# Tuning a nanobody against a MoaD/ThiS family protein

A tyrosine stood out on a β-strand of the target, a MoaD/ThiS family protein from Winogradskyella. The site around it took in neighbouring strands, the start of a helix and a tail containing proline and phenylalanine.

Target sequence: MAVIKYYGAIAEAVKCSEEQMAVADLNISDCMALLKEKYNLHALEVSIALNQNLVEMDSTIKLTDSDEIALLPPFAGG

Starting nanobody: DVQLVESGGGLVNPGGSLRLSCAASGRTISDDIVGWFRQAPGKEREFVVAIIDEDYTVDAVSLEGRFTISRDNAKNTVYLQINSLRPEDTAVYYCASQENDPGDFGLGAEDFPYWGQGTLVTVSS

The two are predicted to dock like this:
Amino acid sequence: MAVIKYYGAIAEAVKCSEEQMAVADLNISDCMALLKEKYNLHALEVSIALNQNLVEMDSTIKLTDSDEIALLPPFAGG
Amino acid sequence: DVQLVESGGGLVNPGGSLRLSCAASGRTISDDIVGWFRQAPGKEREFVVAIIDEDYTVDAVSLEGRFTISRDNAKNTVYLQINSLRPEDTAVYYCASQENDPGDFGLGAEDFPYWGQGTLVTVSS
Repeated sequence: MAVIKYYGAIAEAVKCSEEQMAVADLNISDCMALLKEKYNLHALEVSIALNQNLVEMDSTIKLTDSDEIALLPPFAGG
Repeated sequence: DVQLVESGGGLVNPGGSLRLSCAASGRTISDDIVGWFRQAPGKEREFVVAIIDEDYTVDAVSLEGRFTISRDNAKNTVYLQINSLRPEDTAVYYCASQENDPGDFGLGAEDFPYWGQGTLVTVSS
């Protein structure tokens, strides 16, 4: 299972800093849609890092069980 | 008053390496979110890499892992190691710092209240 890490206001909304998630057959875009619905994050601006590299929210990069995903505050806002 | 002072810039050949330093005074930055930004001539300032906490850093994907941030809390200093330098890396590099406050934390340039004056890196062609 992949590791999902949460930072800043996102960690407060999720109420944890880390969890594991089954990501077989998911890409970044799929994973983000699931997490936003699960935790109702639609009102928060979120940036995503895959294995410590910022990626686009709509990326189709496939996920694996060895991946680390971080939900971060936006890097392009005030 | 808070000061961030960058150093280590200079002229390097392509493929070379540099280590930039950001020394802080007036504030302990060991718990801060610290970022490096850069601004090439005629371009907007862009995010390079940040250290979020002792165990997590994040970088811009376009930099292909060539930029590594580290922190020396004993010296109240943050470093940027730049490897495999390319001419497009030519820019003024800025260190920036913000409090690690969950409700007010962001990674955009506007989220950092403390900035250094910058250090110039020039990669020859």

Nothing was measured experimentally; all structures and outcomes were computational predictions. Residues were numbered sequentially along each chain, not by an antibody scheme. Each trial modified the working design, the best nanobody up to that point.

## 1. Y56D

The binder's Y56, in CDR2, lay against target Y7, Q52 and A70. Predicted binding of the Y56D variant showed a large loss relative to the working design. No reliable pose emerged. A short, charged aspartate probably could not replace the ring's broad contact.

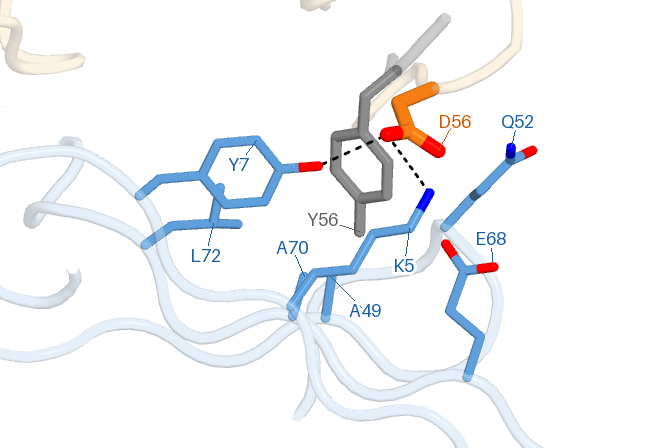
Y56D is shown near Y7, Q52 and A70, with the old side chain gray, the new one orange and target residues blue. In every panel, a dashed line is a polar contact in that particular model; the discussion ignores those that don't recur across predictions.

## 2. I52Y

The binder's I52 also touched target Y7. This CDR2 substitution, I52Y, was predicted to weaken binding. The complex could not be modelled with confidence, though a ring may have been too bulky here.

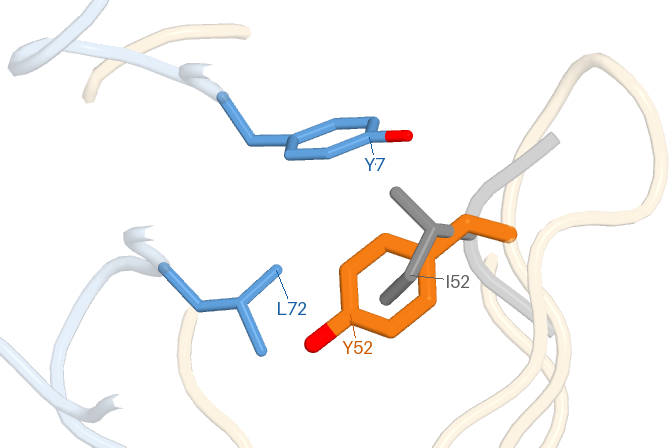
I52Y is shown near target Y7 and L72.

## 3. Y56N, D59E and F105L

In the binder, Y56 met target Y7, Q52 and A70, D59 formed backbone hydrogen bonds with Q52 and L54, and CDR3's F105 touched Y7, G8 and P73. Relative to the working design, Y56N, D59E and F105L together weakened the predicted association. The pose was uncertain. Losing aromatic rings plausibly hurt, but no substitution could be singled out.

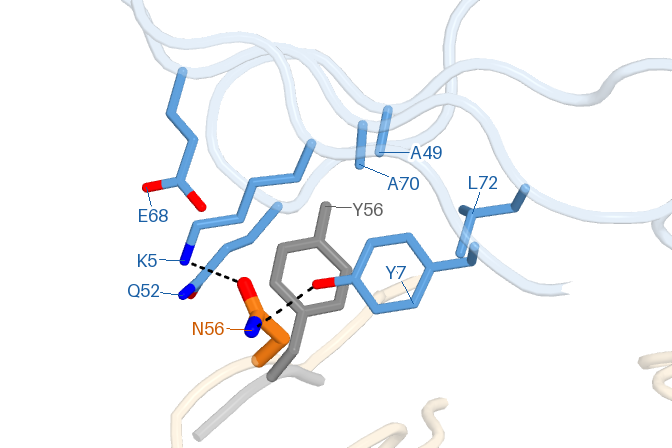
Y56N is shown near target Y7, Q52 and A70.

## 4. D53W

The binder's D53, in CDR2, only grazed target Y7. Under D53W, predicted binding was worse. No dependable pose was found; perhaps tryptophan's double ring did not fit.

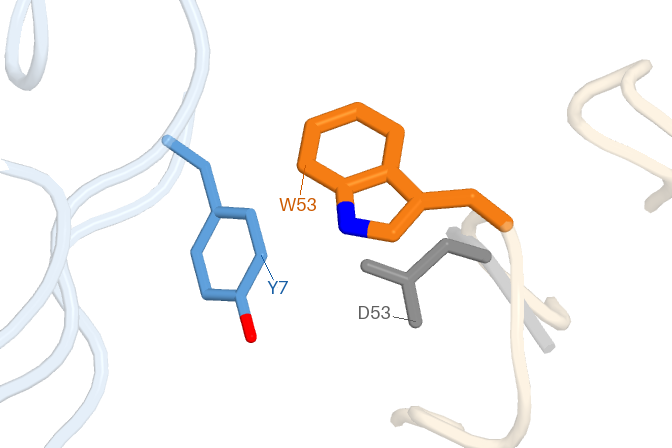
D53W is shown beside target Y7.

## 5. D53Y

D53Y placed tyrosine at the same position on the fringe of target Y7. Computed binding came out about level with the working design, which was retained. The new ring rested against Y7, so the position apparently tolerated a single ring without rewarding it.

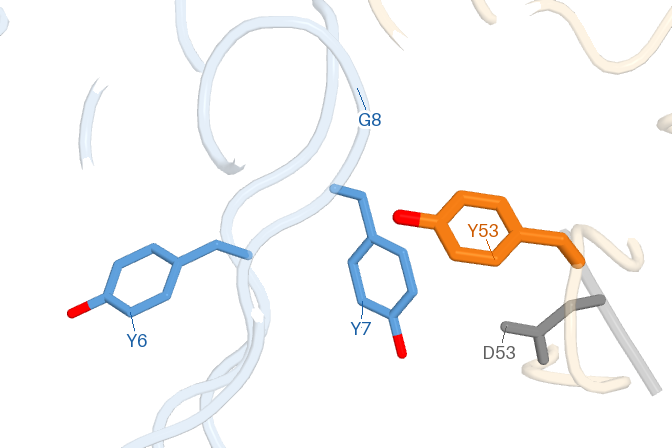
D53Y is shown with target Y6, Y7 and G8.

## 6. F105W

The binder's F105 covered target Y7, G8 and P73. In CDR3, F105W strengthened predicted binding and entered the working design. Tryptophan kept the same partners, although binder L107 lost touch with target L72. Glycine leaves its backbone exposed and proline stacks well against aromatics, so a broader ring probably covered this patch better.

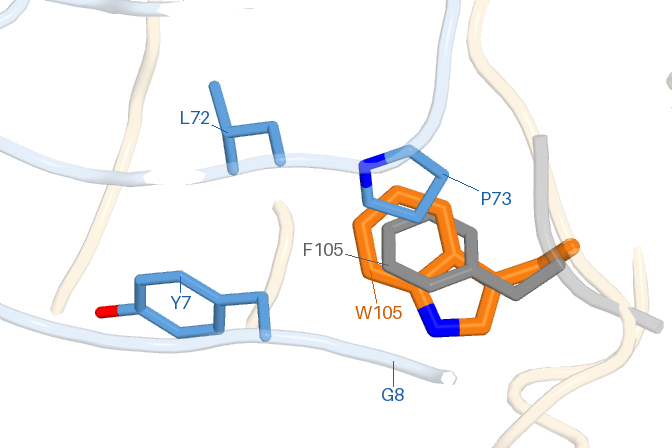
F105W is shown with target Y7, G8, L72 and P73.

## 7. G106H

The binder's G106, in CDR3, barely reached target P73 and P74. Relative to the working design, G106H did not appreciably alter the predicted association and was set aside. Histidine met both prolines, binder D53 settled against target Y7, and binder Y56 and D59 gained hydrogen bonds to E68 and N53, respectively. Extra contacts did not ensure a gain.

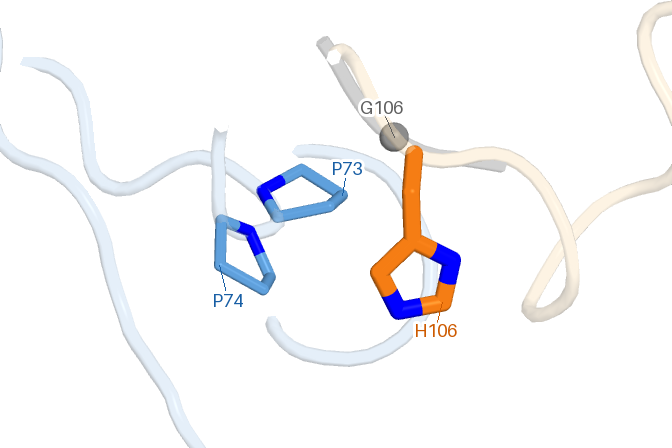
G106H is shown beside target P73 and P74.

## 8. D59S

The binder's D59 bonded through its backbone to target Q52 and L54. Under D59S, predicted binding was better, and serine joined the working design. The backbone bonds persisted, and binder L107 regained target L72. A small neutral side chain may have been easier to accommodate, though the contacts did not settle the cause.

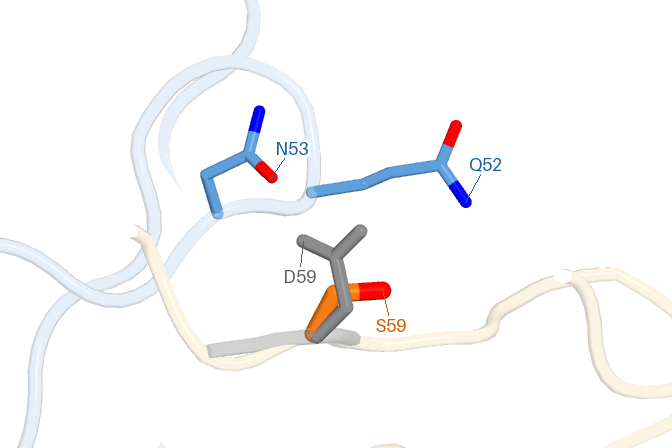
D59S is shown near target Q52 and N53.

## 9. G103Y

The binder's G103, in CDR3, skimmed target G8, A9 and E12. For the G103Y variant, the prediction was a loss of binding relative to the working design. Tyrosine reached E12, but binder V61 lost target N53 and binder L107 lost L72. In this version of the loop, the ring may have disturbed the fit elsewhere.

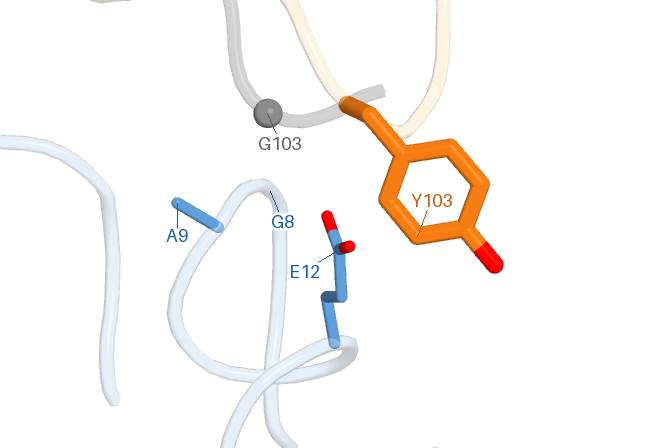
G103Y is shown with target G8, A9 and E12.

## 10. G103Y, G108L and A109L

G103Y returned alongside G108L and A109L. Binder G103 had skimmed target G8, A9 and E12, G108 had brushed P74, F75 and A76, and A109 had touched G78. These CDR3 substitutions greatly strengthened predicted binding, and all entered the working design.

Y103 now lay against target A11 and E12 and formed a backbone hydrogen bond with A9. L108 covered P74 and F75, while L109 met A76. Binder F47 and P102 gained backbone bonds to target A76 and G8, respectively, and binder V61 moved from N53 to L54, while L107 lost L72.

The leucines probably supplied nonpolar surface that suited the tail and helped seat the loop. Since G103Y alone had fared worse, context evidently mattered, but the individual shares remained unresolved.

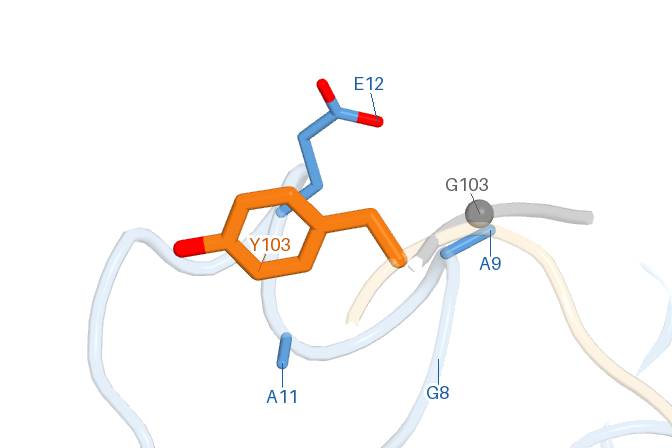
G103Y is shown with target G8, A9, A11 and E12.

## 11. L108V

The binder's L108 rested on target P74 and F75. Relative to the working design, L108V weakened the predicted association. Valine kept both partners, but being shorter and branched nearer the backbone, it probably fitted them less closely.

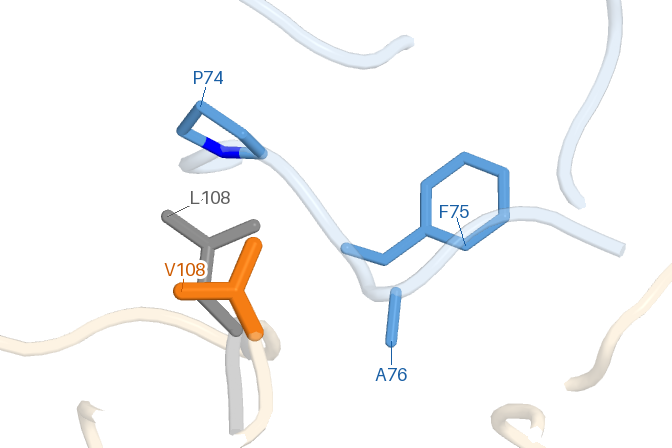
L108V is shown with target P74, F75 and A76.

## 12. G106Y

The binder's G106 still made only marginal contact with target P73 and P74. Under G106Y, computed binding was worse. Tyrosine lay against both prolines, as histidine had, so the contacts did not explain the loss. Its larger ring may have strained the loop.

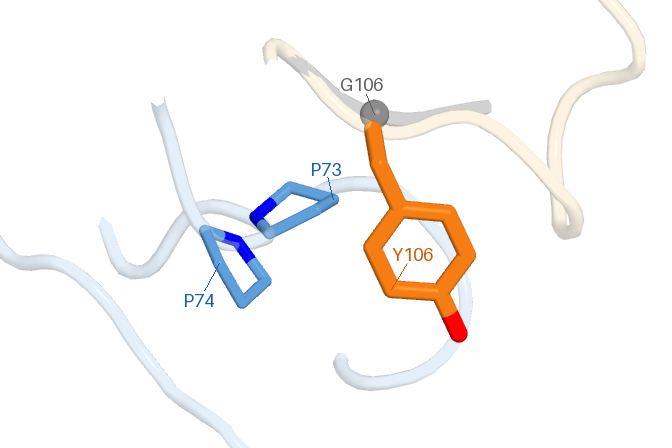
G106Y is shown beside target P73 and P74.

## 13. Y56N, S59I and L108Y

Binder Y56 touched target Y7, Q52 and A70, S59 bonded to the backbone of Q52 and L54, and L108 covered P74 and F75. With Y56N, S59I and L108Y, predicted binding fell far below that of the working design. No trustworthy pose remained. Removing the ring at 56 was a plausible cause, but the other substitutions could also have contributed.

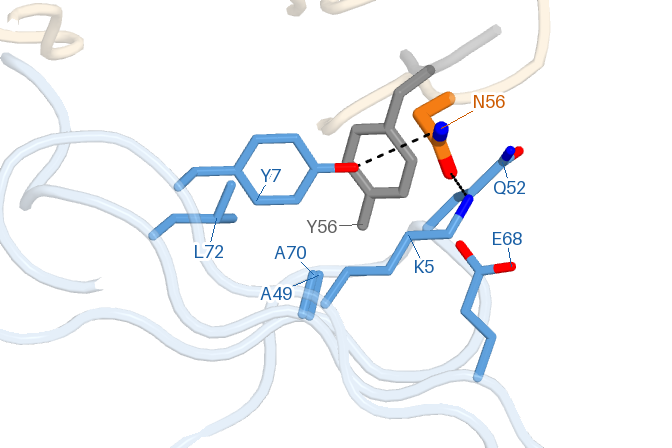
Y56N is shown near target Y7, Q52 and A70.

## 14. Y103F

The binder's Y103 touched target A11 and E12 and shared a backbone hydrogen bond with A9. Removing its hydroxyl through Y103F left predicted binding essentially as it was, and tyrosine stayed. Phenylalanine preserved these contacts, suggesting that the hydroxyl added little.

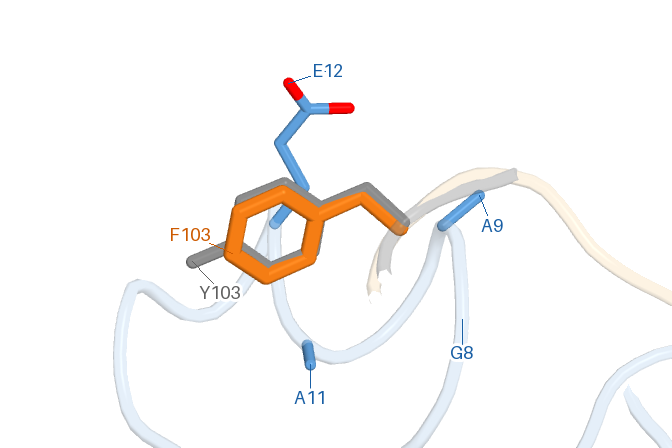
Y103F is shown with target G8, A9, A11 and E12.

## 15. Y56W, V58L and G106S

Binder Y56 met target Y7, Q52 and A70, V58 touched L54 and L72, and G106 grazed P73 and P74. Relative to the working design, Y56W, V58L and G106S scarcely altered the predicted association and were not kept. W56 extended its reach to K5, E68 and L72 and hydrogen-bonded to E68. L58 retained valine's partners, and S106 touched P74. Small gains and losses may have cancelled.

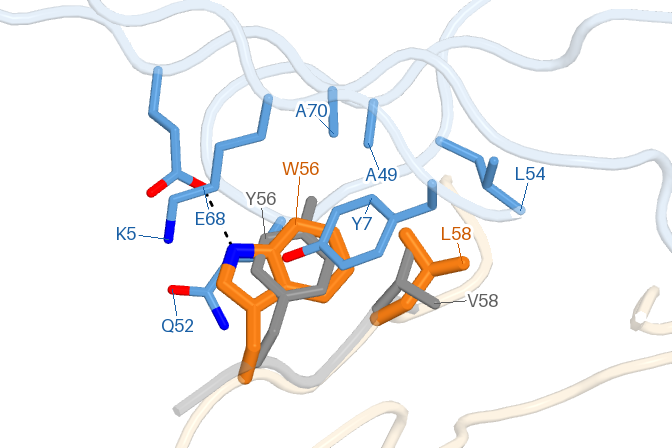
Y56W and V58L are shown near target Y7, Q52, L54, E68 and A70.

## 16. S59D, E99P and P102Y

Binder S59 had backbone bonds to target Q52 and L54, and P102 had one to G8, while CDR3's E99 made no lasting contact. Under S59D, E99P and P102Y, predicted binding was about unaffected, so the working design stood. D59 kept the backbone bonds, P99 made no stable contact either, and Y102 only brushed G8. Serine's earlier advantage may have depended on context or been offset here.

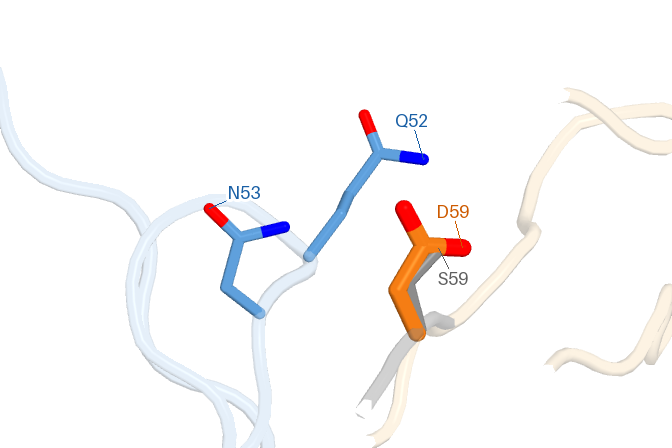
S59D is shown near target Q52 and N53.

## 17. L108P

L108P replaced the binder leucine covering target P74 and F75. The prediction for this variant was a large loss of binding relative to the working design. Proline touched F75 and A76 instead. Binder F47 lost its backbone bond to target A76, V61 lost L54, and P102 switched its bond from G8 to A9. Proline lacks leucine's reach and constrains the backbone, which probably unseated the loop.

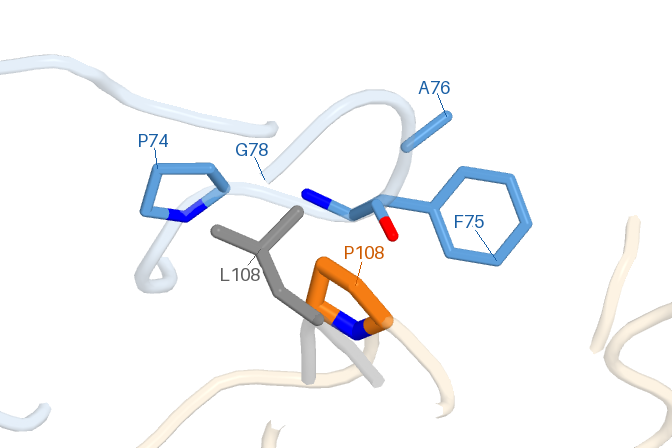
L108P is shown with target P74, F75, A76 and G78.

## 18. Y56W, Y103R and L107N

Binder Y56 met target Y7, Q52 and A70, while Y103 touched A11 and E12 and bonded to A9. L107 lay against F75, with backbone bonds to P74 and A76. Spanning CDR2 and CDR3, Y56W, Y103R and L107N sharply weakened predicted binding. No pose could be assigned confidently. As W56 had been tolerated in another combination, suspicion fell on the polar CDR3 replacements.

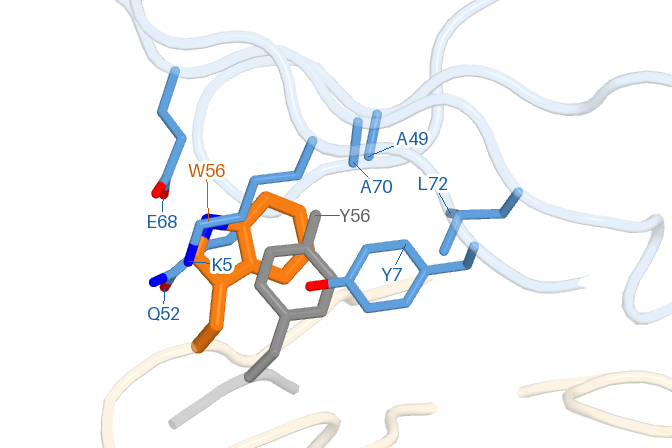
Y56W is shown near target Y7, Q52 and A70.

## 19. L107A

The binder's L107 pressed against target F75 and bonded to the backbone of P74 and A76. Relative to the working design, L107A greatly weakened the predicted association. Alanine held no lasting contact and the pose shifted, bringing target F75 against binder A50, I52 and V58. Backbone bonds from binder F47, P102 and Y103 disappeared. Leucine's side chain had probably held the tail in register.

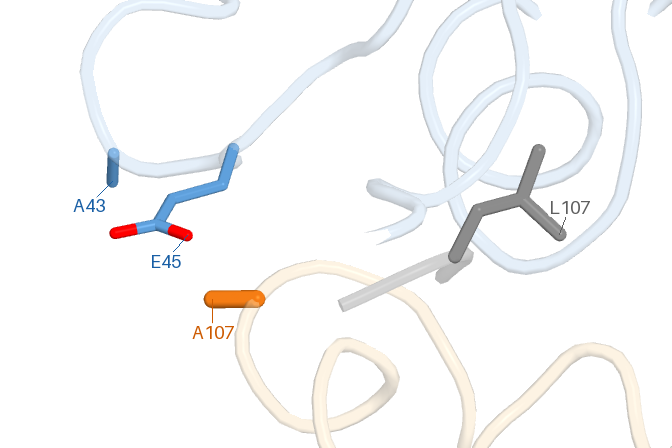
L107A is shown near target A43 and E45, with the old binder overlaid on the new pose.

## What the target wanted

The best design came from trial 10 and carried D59S, G103Y, F105W, G108L and A109L. Its interface was confidently modelled, and its predicted binding was far better than the starting nanobody's.

Final nanobody: DVQLVESGGGLVNPGGSLRLSCAASGRTISDDIVGWFRQAPGKEREFVVAIIDEDYTVSAVSLEGRFTISRDNAKNTVYLQINSLRPEDTAVYYCASQENDPYDWGLLLEDFPYWGQGTLVTVSS

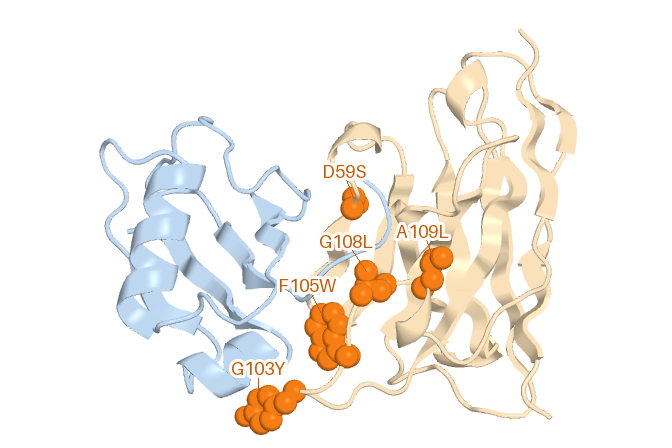
The final complex is shown with the target pale blue, the binder pale orange and the substituted side chains as orange spheres.

Around target Y7, the predictions favored an aromatic at binder position 56, isoleucine over tyrosine at 52, and tryptophan at 105 to span Y7, G8 and P73. Binder T57 and S59 supplied hydrogen bonds at target Q52 and L54, while F47, V58 and V61 gave L54 nonpolar neighbours.

Along the target's tail, from P74 to A76, the predictions favored leucines at binder positions 107 and 108, accompanied by L109, which was never tested alone. With those in place, either tyrosine or phenylalanine at 103 suited the helix at A11 and E12.

The predictions argued against small polar residues at binder position 56, alanine at 107, valine or proline at 108, tryptophan at 53 and tyrosine at 106. They favored side chains that filled nonpolar patches while preserving the backbone hydrogen bonds around them.